# Mutating an antibody against a family 28 glycosyl transferase domain protein

The starting design is an antibody Fv whose loops sit against helices and loops of a glycosyl transferase family 28 C-terminal domain-containing protein from Actinomycetota.

Target: MIAFFGALAGARSLNDFAVETYADSGPAVLHVSGERDYERLRGRVGRDDYVLVPSTSEFGAALAAPDLAISRAGGTVWELAASGTPAILVPYPHATADHQTLNARHFERGGGAVVVPEPELDRVPTLVDELLADRPRLDSMSAAMRSMARPEAAEEIAEELIALAGG

Starting design: VH: QVQLQQPGAELVMPGASVKLSCKASGYTFTSYYMHWVKQRPGEGLEWIGEISPRFGITNDNQKFKGKATLTVDKSSSTAYMQLSSLTSEDSAVYYCARDDDDDPGDYTMAYWGQGTSVTVSS VL: DIQMTQSPSSLSASLGGKVTITCKASQDISKYVAWYQHKPGKGPRLLIHYASTLAPGIPSRFSGSGSGRDYSFSISNLEPVDIATYYCLQDYRGSTFGAGTKLELK

Backbone model:
Amino acid sequence: MIAFFGALAGARSLNDFAVETYADSGPAVLHVSGERDYERLRGRVGRDDYVLVPSTSEFGAALAAPDLAISRAGGTVWELAASGTPAILVPYPHATADHQTLNARHFERGGGAVVVPEPELDRVPTLVDELLADRPRLDSMSAAMRSMARPEAAEEIAEELIALAGG
Amino acid sequence: QVQLQQPGAELVMPGASVKLSCKASGYTFTSYYMHWVKQRPGEGLEWIGEISPRFGITNDNQKFKGKATLTVDKSSSTAYMQLSSLTSEDSAVYYCARDDDDDPGDYTMAYWGQGTSVTVSS
Amino acid sequence: DIQMTQSPSSLSASLGGKVTITCKASQDISKYVAWYQHKPGKGPRLLIHYASTLAPGIPSRFSGSGSGRDYSFSISNLEPVDIATYYCLQDYRGSTFGAGTKLELK
Repeated sequence: MIAFFGALAGARSLNDFAVETYADSGPAVLHVSGERDYERLRGRVGRDDYVLVPSTSEFGAALAAPDLAISRAGGTVWELAASGTPAILVPYPHATADHQTLNARHFERGGGAVVVPEPELDRVPTLVDELLADRPRLDSMSAAMRSMARPEAAEEIAEELIALAGG
Repeated sequence: QVQLQQPGAELVMPGASVKLSCKASGYTFTSYYMHWVKQRPGEGLEWIGEISPRFGITNDNQKFKGKATLTVDKSSSTAYMQLSSLTSEDSAVYYCARDDDDDPGDYTMAYWGQGTSVTVSS
Repeated sequence: DIQMTQSPSSLSASLGGKVTITCKASQDISKYVAWYQHKPGKGPRLLIHYASTLAPGIPSRFSGSGSGRDYSFSISNLEPVDIATYYCLQDYRGSTFGAGTKLELK
């Protein structure tokens, strides 16, 4: 099962990508779209193993349930780390402040995630198939994500965001 | 720097069609919806519709069905709006605008072109 | 179709003063309201989104509030550069502008 967490900045294109790619076929999906996009998307999904929700009160279970998450590199990635959930991170490009790219590279350097830049979003389906077929790699990524759930990781991201804002 | 470049003016004949362009630069063109907005002289702003450049998905104001057609050319990072069967009611300034999704779930038209003034001659 | 009823249609105010503009939606739009400034010969300028969040670079003398169907926008300490037409926009489902409010100096 894969999950999409689309409640972050820049989520609209990721939410569209999830539905356009997986609504009719592919692995089982849990898609948390955010309240606004849920209304726009719910008519475009029809298979039983694609679960679309606007939000969830059981967020810990939703983060821990998938074998692999596809997400922006904002705040949700810290929760994925606490759950030990491997991720494909698609940072949201922003002309004035690119803190998501710095955050995504932090988790990739730690071995918990793979970064896919927004222009390369078409790579994601192939990468999903490769990762889902490679359990040892998913286990290694899960362990790396758990190790990054520490306060020092949060401090490192804050320092990178300060540098980006000063730049 | 996000920029949306539009031609300044178009003079067109009644009954004809015109294809307005909006050339985008300074960002990943396929990552953001493009909107089109009309303003007739002395009147307010009116939303025409939006298009996803990656997937070509449109969400159009029903008032403009049959009048306006939204398309994109990914290779040139250009959005297009074709207006058909032109009348004096179509004489207006037409803006393109890109949304911004910097806050979670809070996308709105943040970056605007300067507009193209369309005059349908009598 | 979500309608936005904007009031008033015009305002006259003194420099340094405060004005308030309102928009009422035809249904609950969950704070998906933006406010724009529009001057002739230029594209509209985003001032406020999500009912109350200032856009980057917008001074704090601009403010917004509201929920459900009822939204307000205010300008404090009016300056000559604030002479413009102001629009609300719902963007919960599609987009709908209010009719606009012309701001003039007294």

Antibody residues are marked HC (heavy chain) or LC (light chain) and numbered sequentially along each chain; unmarked residues are the target's. HC Glu50 and HC Asp99 form salt bridges with Arg12, LC Asp91 pairs with Arg36, and HC Tyr107 lies against both arginines. HC Phe55 rests on the helix bearing Phe17.

All structures and binding changes here are computed, not measured. Each mutant is made from the parent, the best design so far.

## HC D102T/D103E

Problem: HC Asp102 hydrogen-bonds to His94, while HC Asp103 has no lasting contact. What happens to binding if we introduce D102T/D103E?

Solution: Predicted binding increases, and this mutant becomes the parent. HC Thr102 only grazes His94, and HC Glu103 grazes Tyr92, so the contacts leave the gain unexplained.

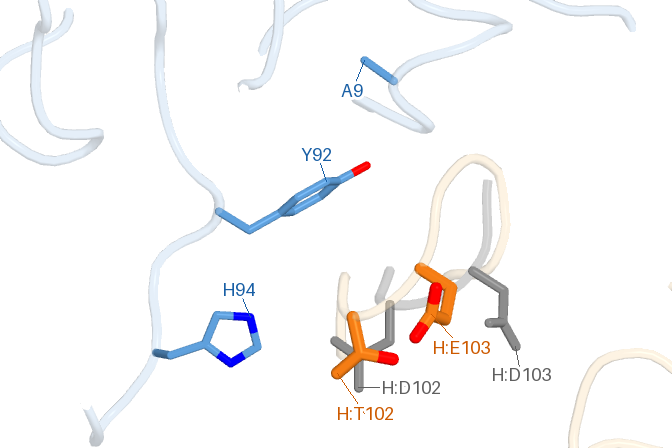
HC D102T/D103E, old side chains gray and new orange, with target Ala9, Tyr92 and His94 in blue. In every panel, a dashed line is a polar contact in that particular model; the text follows the consensus of the predictions, so the two can differ.

## HC P104D and LC K31N/G94S

Problem: HC Pro104 rests on Ala9; LC Lys31 and LC Gly94 lack stable contacts. How does this mutant fare?

Solution: Binding is expected to stay put, and the parent stands. HC Asp104 skims Leu8 and Gly10, and neither LC position engages. New backbone hydrogen bonds from the HC loop to Tyr92 may offset the lost packing.

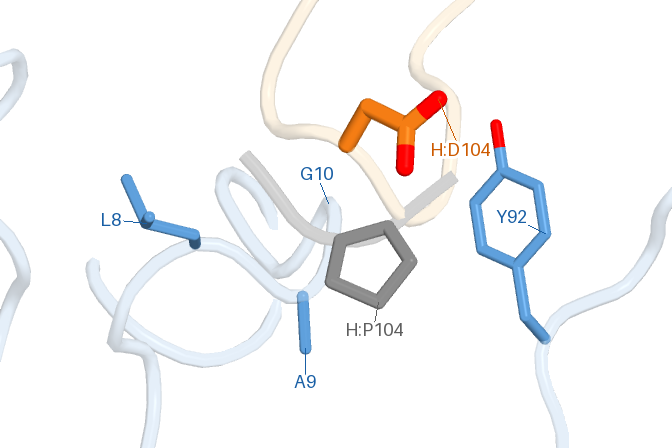
HC P104D with target Leu8, Ala9, Gly10 and Tyr92.

## HC R54S/F55W and LC R93N

Problem: HC Arg54 pairs with Glu118, HC Phe55 covers Asp16, Phe17 and Glu20, and LC Arg93 touches Glu39. What do these mutations do to affinity?

Solution: They sharply reduce predicted affinity. The antibody shifts, HC Trp55 reaches Leu121 and Asp122, and HC Ser54 and LC Asn93 make only glancing contact. The lost salt bridge and larger ring may both contribute.

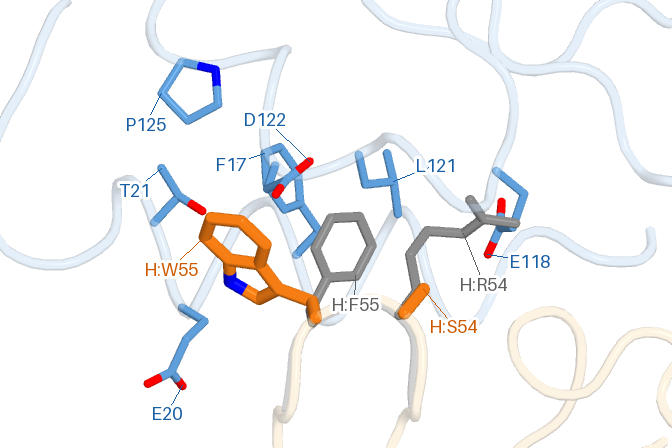
HC R54S/F55W, with the parent overlaid on the new pose, and target Phe17, Glu20, Glu118 and Leu121.

## HC D99S

Problem: HC Asp99 forms a salt bridge with Arg12. If we introduce serine, what happens to binding?

Solution: Modelled binding stays put, so the parent is kept. Serine loses the contact, suggesting this bridge is dispensable, perhaps because HC Glu50 also pairs with Arg12.

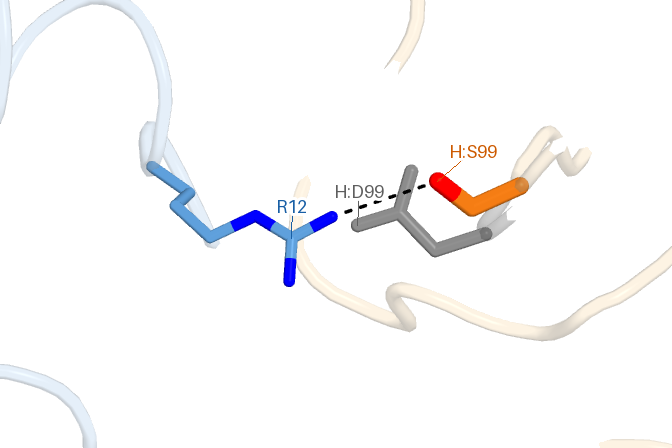
HC D99S with target Arg12.

## HC P104D

Problem: HC Pro104 lies against Ala9. What happens to binding with P104D alone?

Solution: It is predicted to hold steady, and the mutation is not kept. Aspartate brushes Ala9 and Leu164, while HC Glu103 gains a hydrogen bond to His99. Proline's packing appears replaceable.

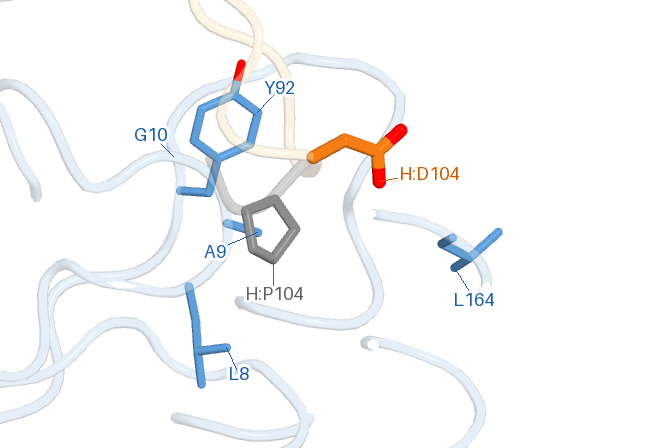
HC P104D with target Ala9, Tyr92 and Leu164.

## HC E50W/D99Y and LC Y92Q

Problem: Both HC acids pair with Arg12, and LC Tyr92 leans on Arg36. What does replacing all three do to affinity?

Solution: It leaves predicted affinity about level; the parent stays. HC Tyr99 hydrogen-bonds to Arg12 and Arg36, HC Trp50 meets Arg40, and LC Gln92 scarcely reaches Arg36. The aromatic residues' contacts may compensate for the lost bridges.

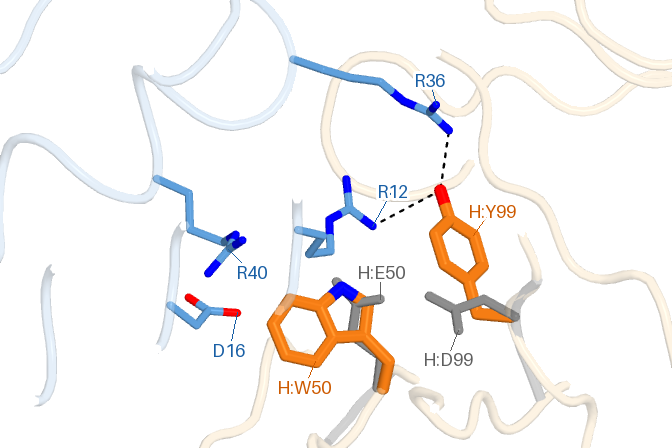
HC E50W/D99Y with target Arg12, Asp16, Arg36 and Arg40.

## HC F55P/D101T

Problem: HC Phe55 covers Asp16, Phe17 and Glu20, and HC Asp101 touches Tyr92. Suppose we introduce F55P/D101T: what happens?

Solution: Predicted binding decreases. HC Thr101 still touches Tyr92, but HC Pro55 retains only Glu20. Losing the ring's broad surface is a plausible cause, though neither mutation is isolated.

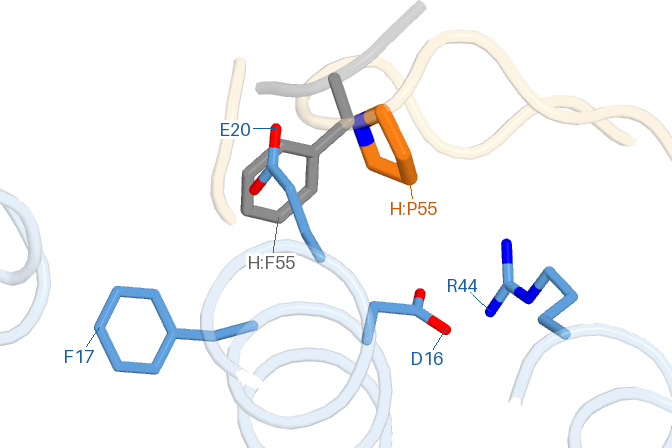
HC F55P with target Asp16, Phe17 and Glu20.

## HC Y33W and LC Y32L

Problem: HC Tyr33 touches Arg12 and hydrogen-bonds to Asp16 and Arg40; LC Tyr32 lies against Arg36. What happens to binding in this mutant?

Solution: It is expected to fall steeply. HC Trp33 loses the Arg40 bond, but so do mutants that hold level. LC Leu32 still touches Arg36, yet that arginine loses its LC Asp91 bridge and LC Tyr92 packing. A loosened Arg36 site or tryptophan's bulk could be responsible.

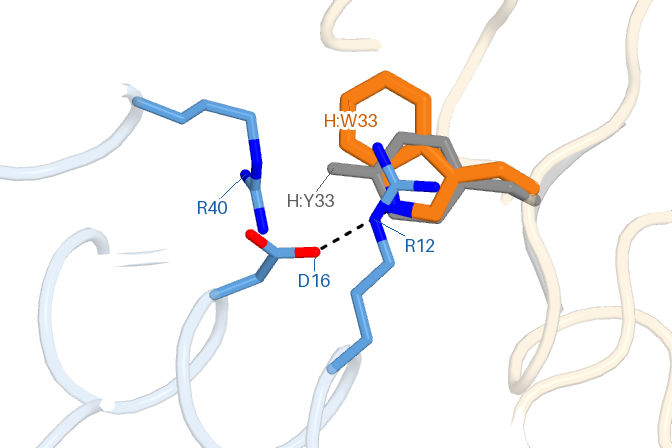
HC Y33W with target Arg12, Asp16 and Arg40.

## HC Y107D

Problem: HC Tyr107 lies against Arg12 and Arg36 and hydrogen-bonds to Asp37. What does aspartate do to affinity?

Solution: It reduces computed affinity. HC Asp107 bridges to Arg36, but LC Asp91 loses its own bridge and the Asp37 bond disappears. A short acid probably fills this space poorly and repels Asp37.

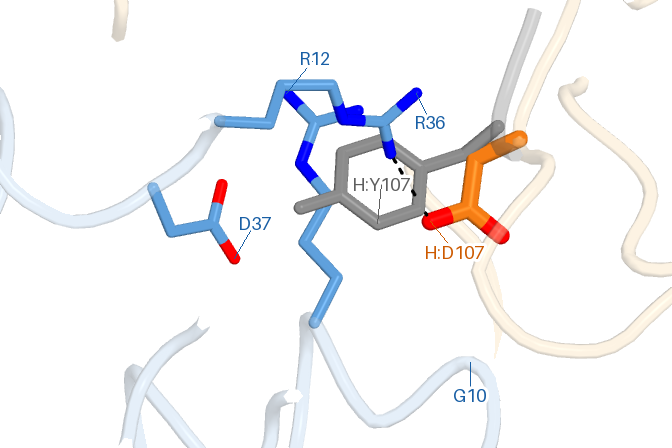
HC Y107D with target Arg12, Arg36 and Asp37.

## HC Y107W

Problem: If tryptophan instead replaces HC Tyr107 against Arg12, Arg36 and Asp37, what happens to binding?

Solution: Predicted binding stays put, and tyrosine is retained. Tryptophan presses against all three without hydrogen-bonding to Asp37, suggesting that a large side chain's packing can suffice.

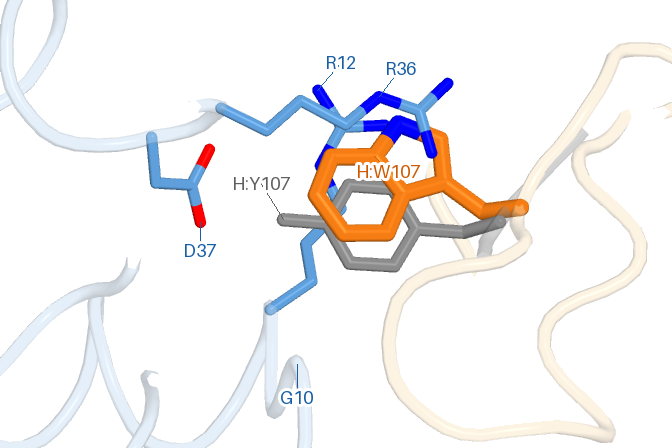
HC Y107W with target Arg12, Arg36 and Asp37.

## HC D99Y and LC Y32N

Problem: HC Asp99 pairs with Arg12, and LC Tyr32 flanks Arg36. What happens to binding in this double mutant?

Solution: It is predicted to drop greatly, and no reliable structure emerges. HC D99Y is tolerated alongside other mutations, so suspicion falls on losing the LC Tyr32 ring, without proof.

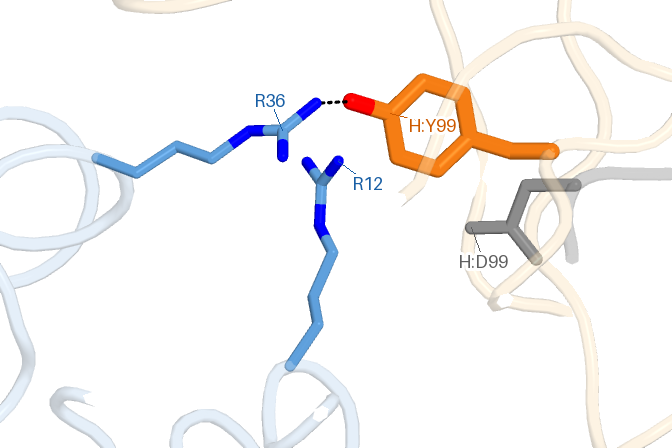
HC D99Y with target Arg12 and Arg36.

## LC R93G

Problem: LC Arg93 rests against Glu39. What does glycine do to affinity?

Solution: It lowers predicted affinity. Glycine makes no lasting contact; removing the side chain probably costs packing and may loosen the loop.

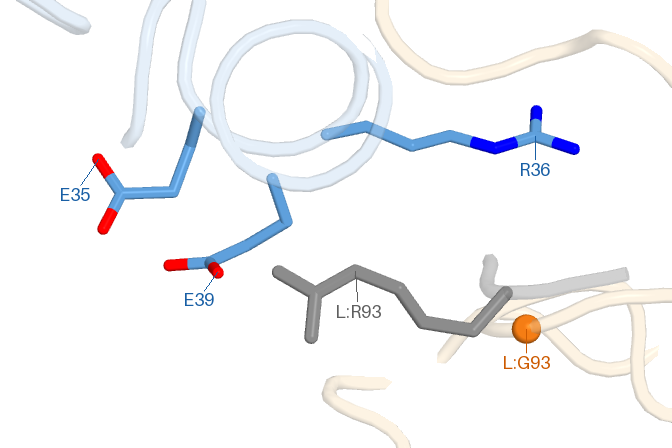
LC R93G with target Glu35, Arg36 and Glu39.

## HC Y33H/D99N/Y107S

Problem: All three parent residues contact Arg12, and the tyrosines also hydrogen-bond to Asp16 and Asp37, respectively. What happens if we introduce these mutations together?

Solution: Modelled binding decreases drastically, and the antibody cannot be placed with confidence. Since HC position 99 tolerates losing its charge, shrinking the tyrosines is the likelier cause.

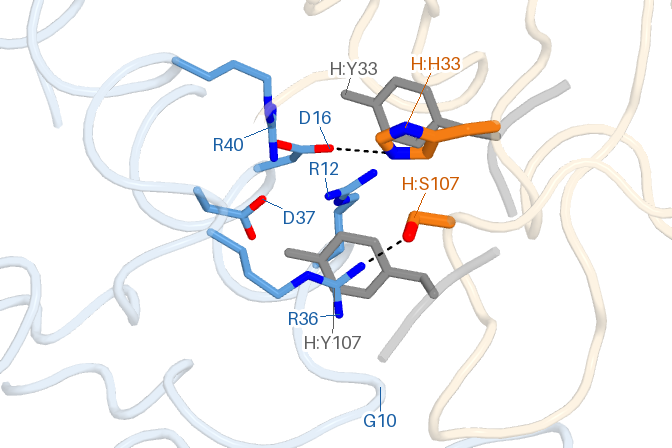
HC Y33H/Y107S with target Arg12, Asp16, Arg36 and Asp37.

## HC D101K

Problem: HC Asp101 touches Tyr92. What happens to binding when its charge is reversed?

Solution: It is expected to change little, leaving the parent in place. Lysine touches Tyr92 and Pro93 and bridges to Glu118. Losses elsewhere, including HC Ile57 against Glu20, may cancel any benefit.

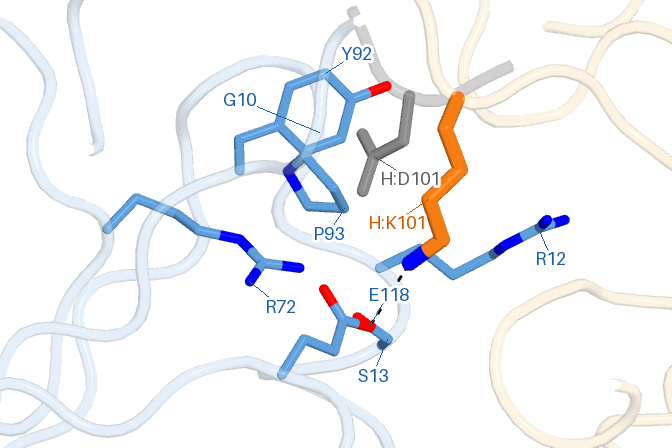
HC D101K with target Tyr92, Pro93 and Glu118.

## HC D99E

Problem: HC Asp99 bridges to Arg12. What does a longer acid do to affinity?

Solution: It leaves predicted affinity about the same, and the parent remains. Glutamate preserves the bridge, consistent with a permissive position.

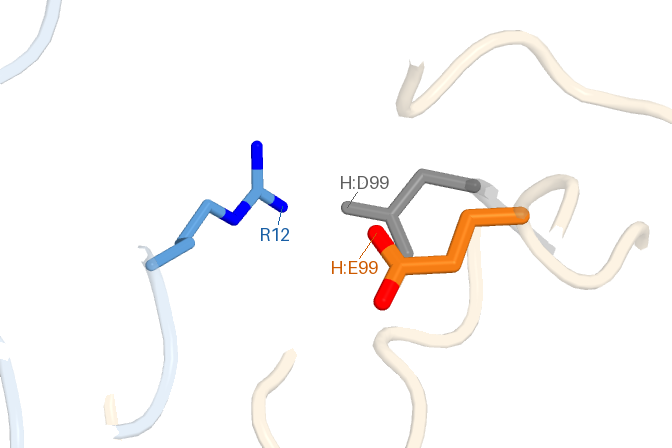
HC D99E with target Arg12.

## LC K31N/D91Y/R93I

Problem: LC Asp91 holds Arg36 by a salt bridge and a backbone hydrogen bond, LC Arg93 touches Glu39, and LC Lys31 is unengaged. What happens if we introduce K31N/D91Y/R93I?

Solution: Predicted binding increases, making this the parent. LC Tyr91 keeps the backbone bond, LC Ile93 settles against Glu35 and Arg36, and LC Asn31 stays unengaged. Packing may outweigh the lost bridge, but no single mutation can be credited.

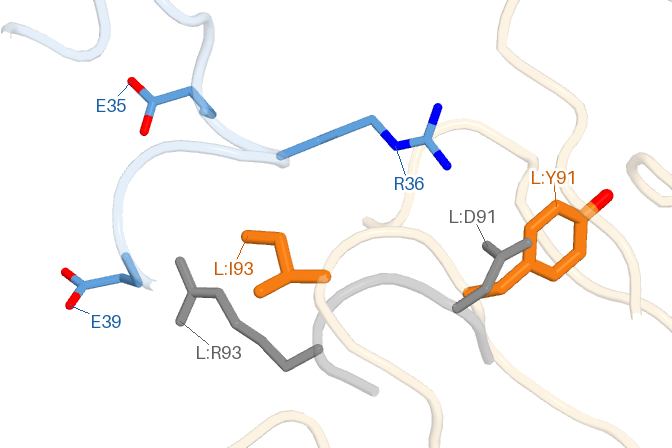
LC D91Y/R93I with target Glu35, Arg36 and Glu39.

## HC Y107R

Problem: In this parent, HC Tyr107 touches Arg12 and Arg36 without bonding to Asp37. What happens to binding in the Y107R mutant?

Solution: It is predicted to go up, and the mutation is kept. HC Arg107 lies against both arginines and forms a salt bridge with Asp37. Its long side chain apparently preserves packing, while the bridge likely outweighs repulsion from the nearby positive charges.

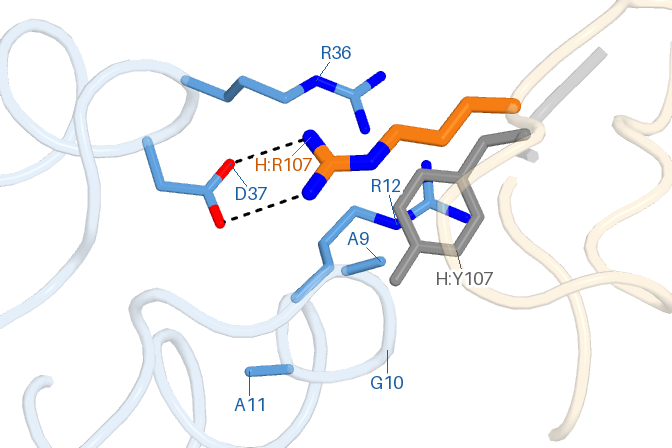
HC Y107R with target Arg12, Arg36 and Asp37.

## HC D102T/D103E/Y107R and LC K31N/D91Y/R93I

The best design carries these six mutations and is predicted to bind far better than the start, with a confidently modelled interface.

Final design: VH: QVQLQQPGAELVMPGASVKLSCKASGYTFTSYYMHWVKQRPGEGLEWIGEISPRFGITNDNQKFKGKATLTVDKSSSTAYMQLSSLTSEDSAVYYCARDDDTEPGDRTMAYWGQGTSVTVSS VL: DIQMTQSPSSLSASLGGKVTITCKASQDISNYVAWYQHKPGKGPRLLIHYASTLAPGIPSRFSGSGSGRDYSFSISNLEPVDIATYYCLQYYIGSTFGAGTKLELK

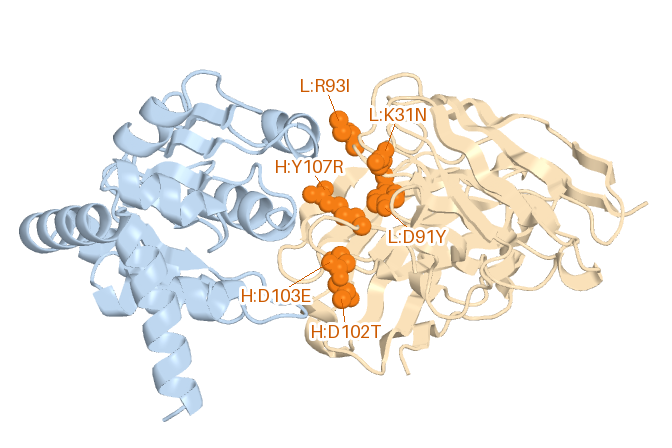
The final complex, target pale blue and antibody pale orange, with mutated side chains as orange spheres.

## What this target wants

The predictions favor enclosing Arg12 and Arg36 with substantial side chains over simply matching their charge. At HC 107 they favor a large residue, particularly arginine reaching Asp37, and disfavor aspartate. Around Arg36 they favor keeping LC Tyr32 and adding LC Tyr91 with LC Ile93. They also favor retaining HC Tyr33 at Arg12 and Asp16, and HC Phe55 over Phe17, although these five preferences rest on combined mutations.

HC Thr102 and HC Glu103 are favored as a pair for unclear reasons, while HC 99, 101 and 104 tolerate the single mutations tried. The predictions argue against shrinking the interface aromatics, stripping LC 93 to glycine, or assuming that every new salt bridge helps.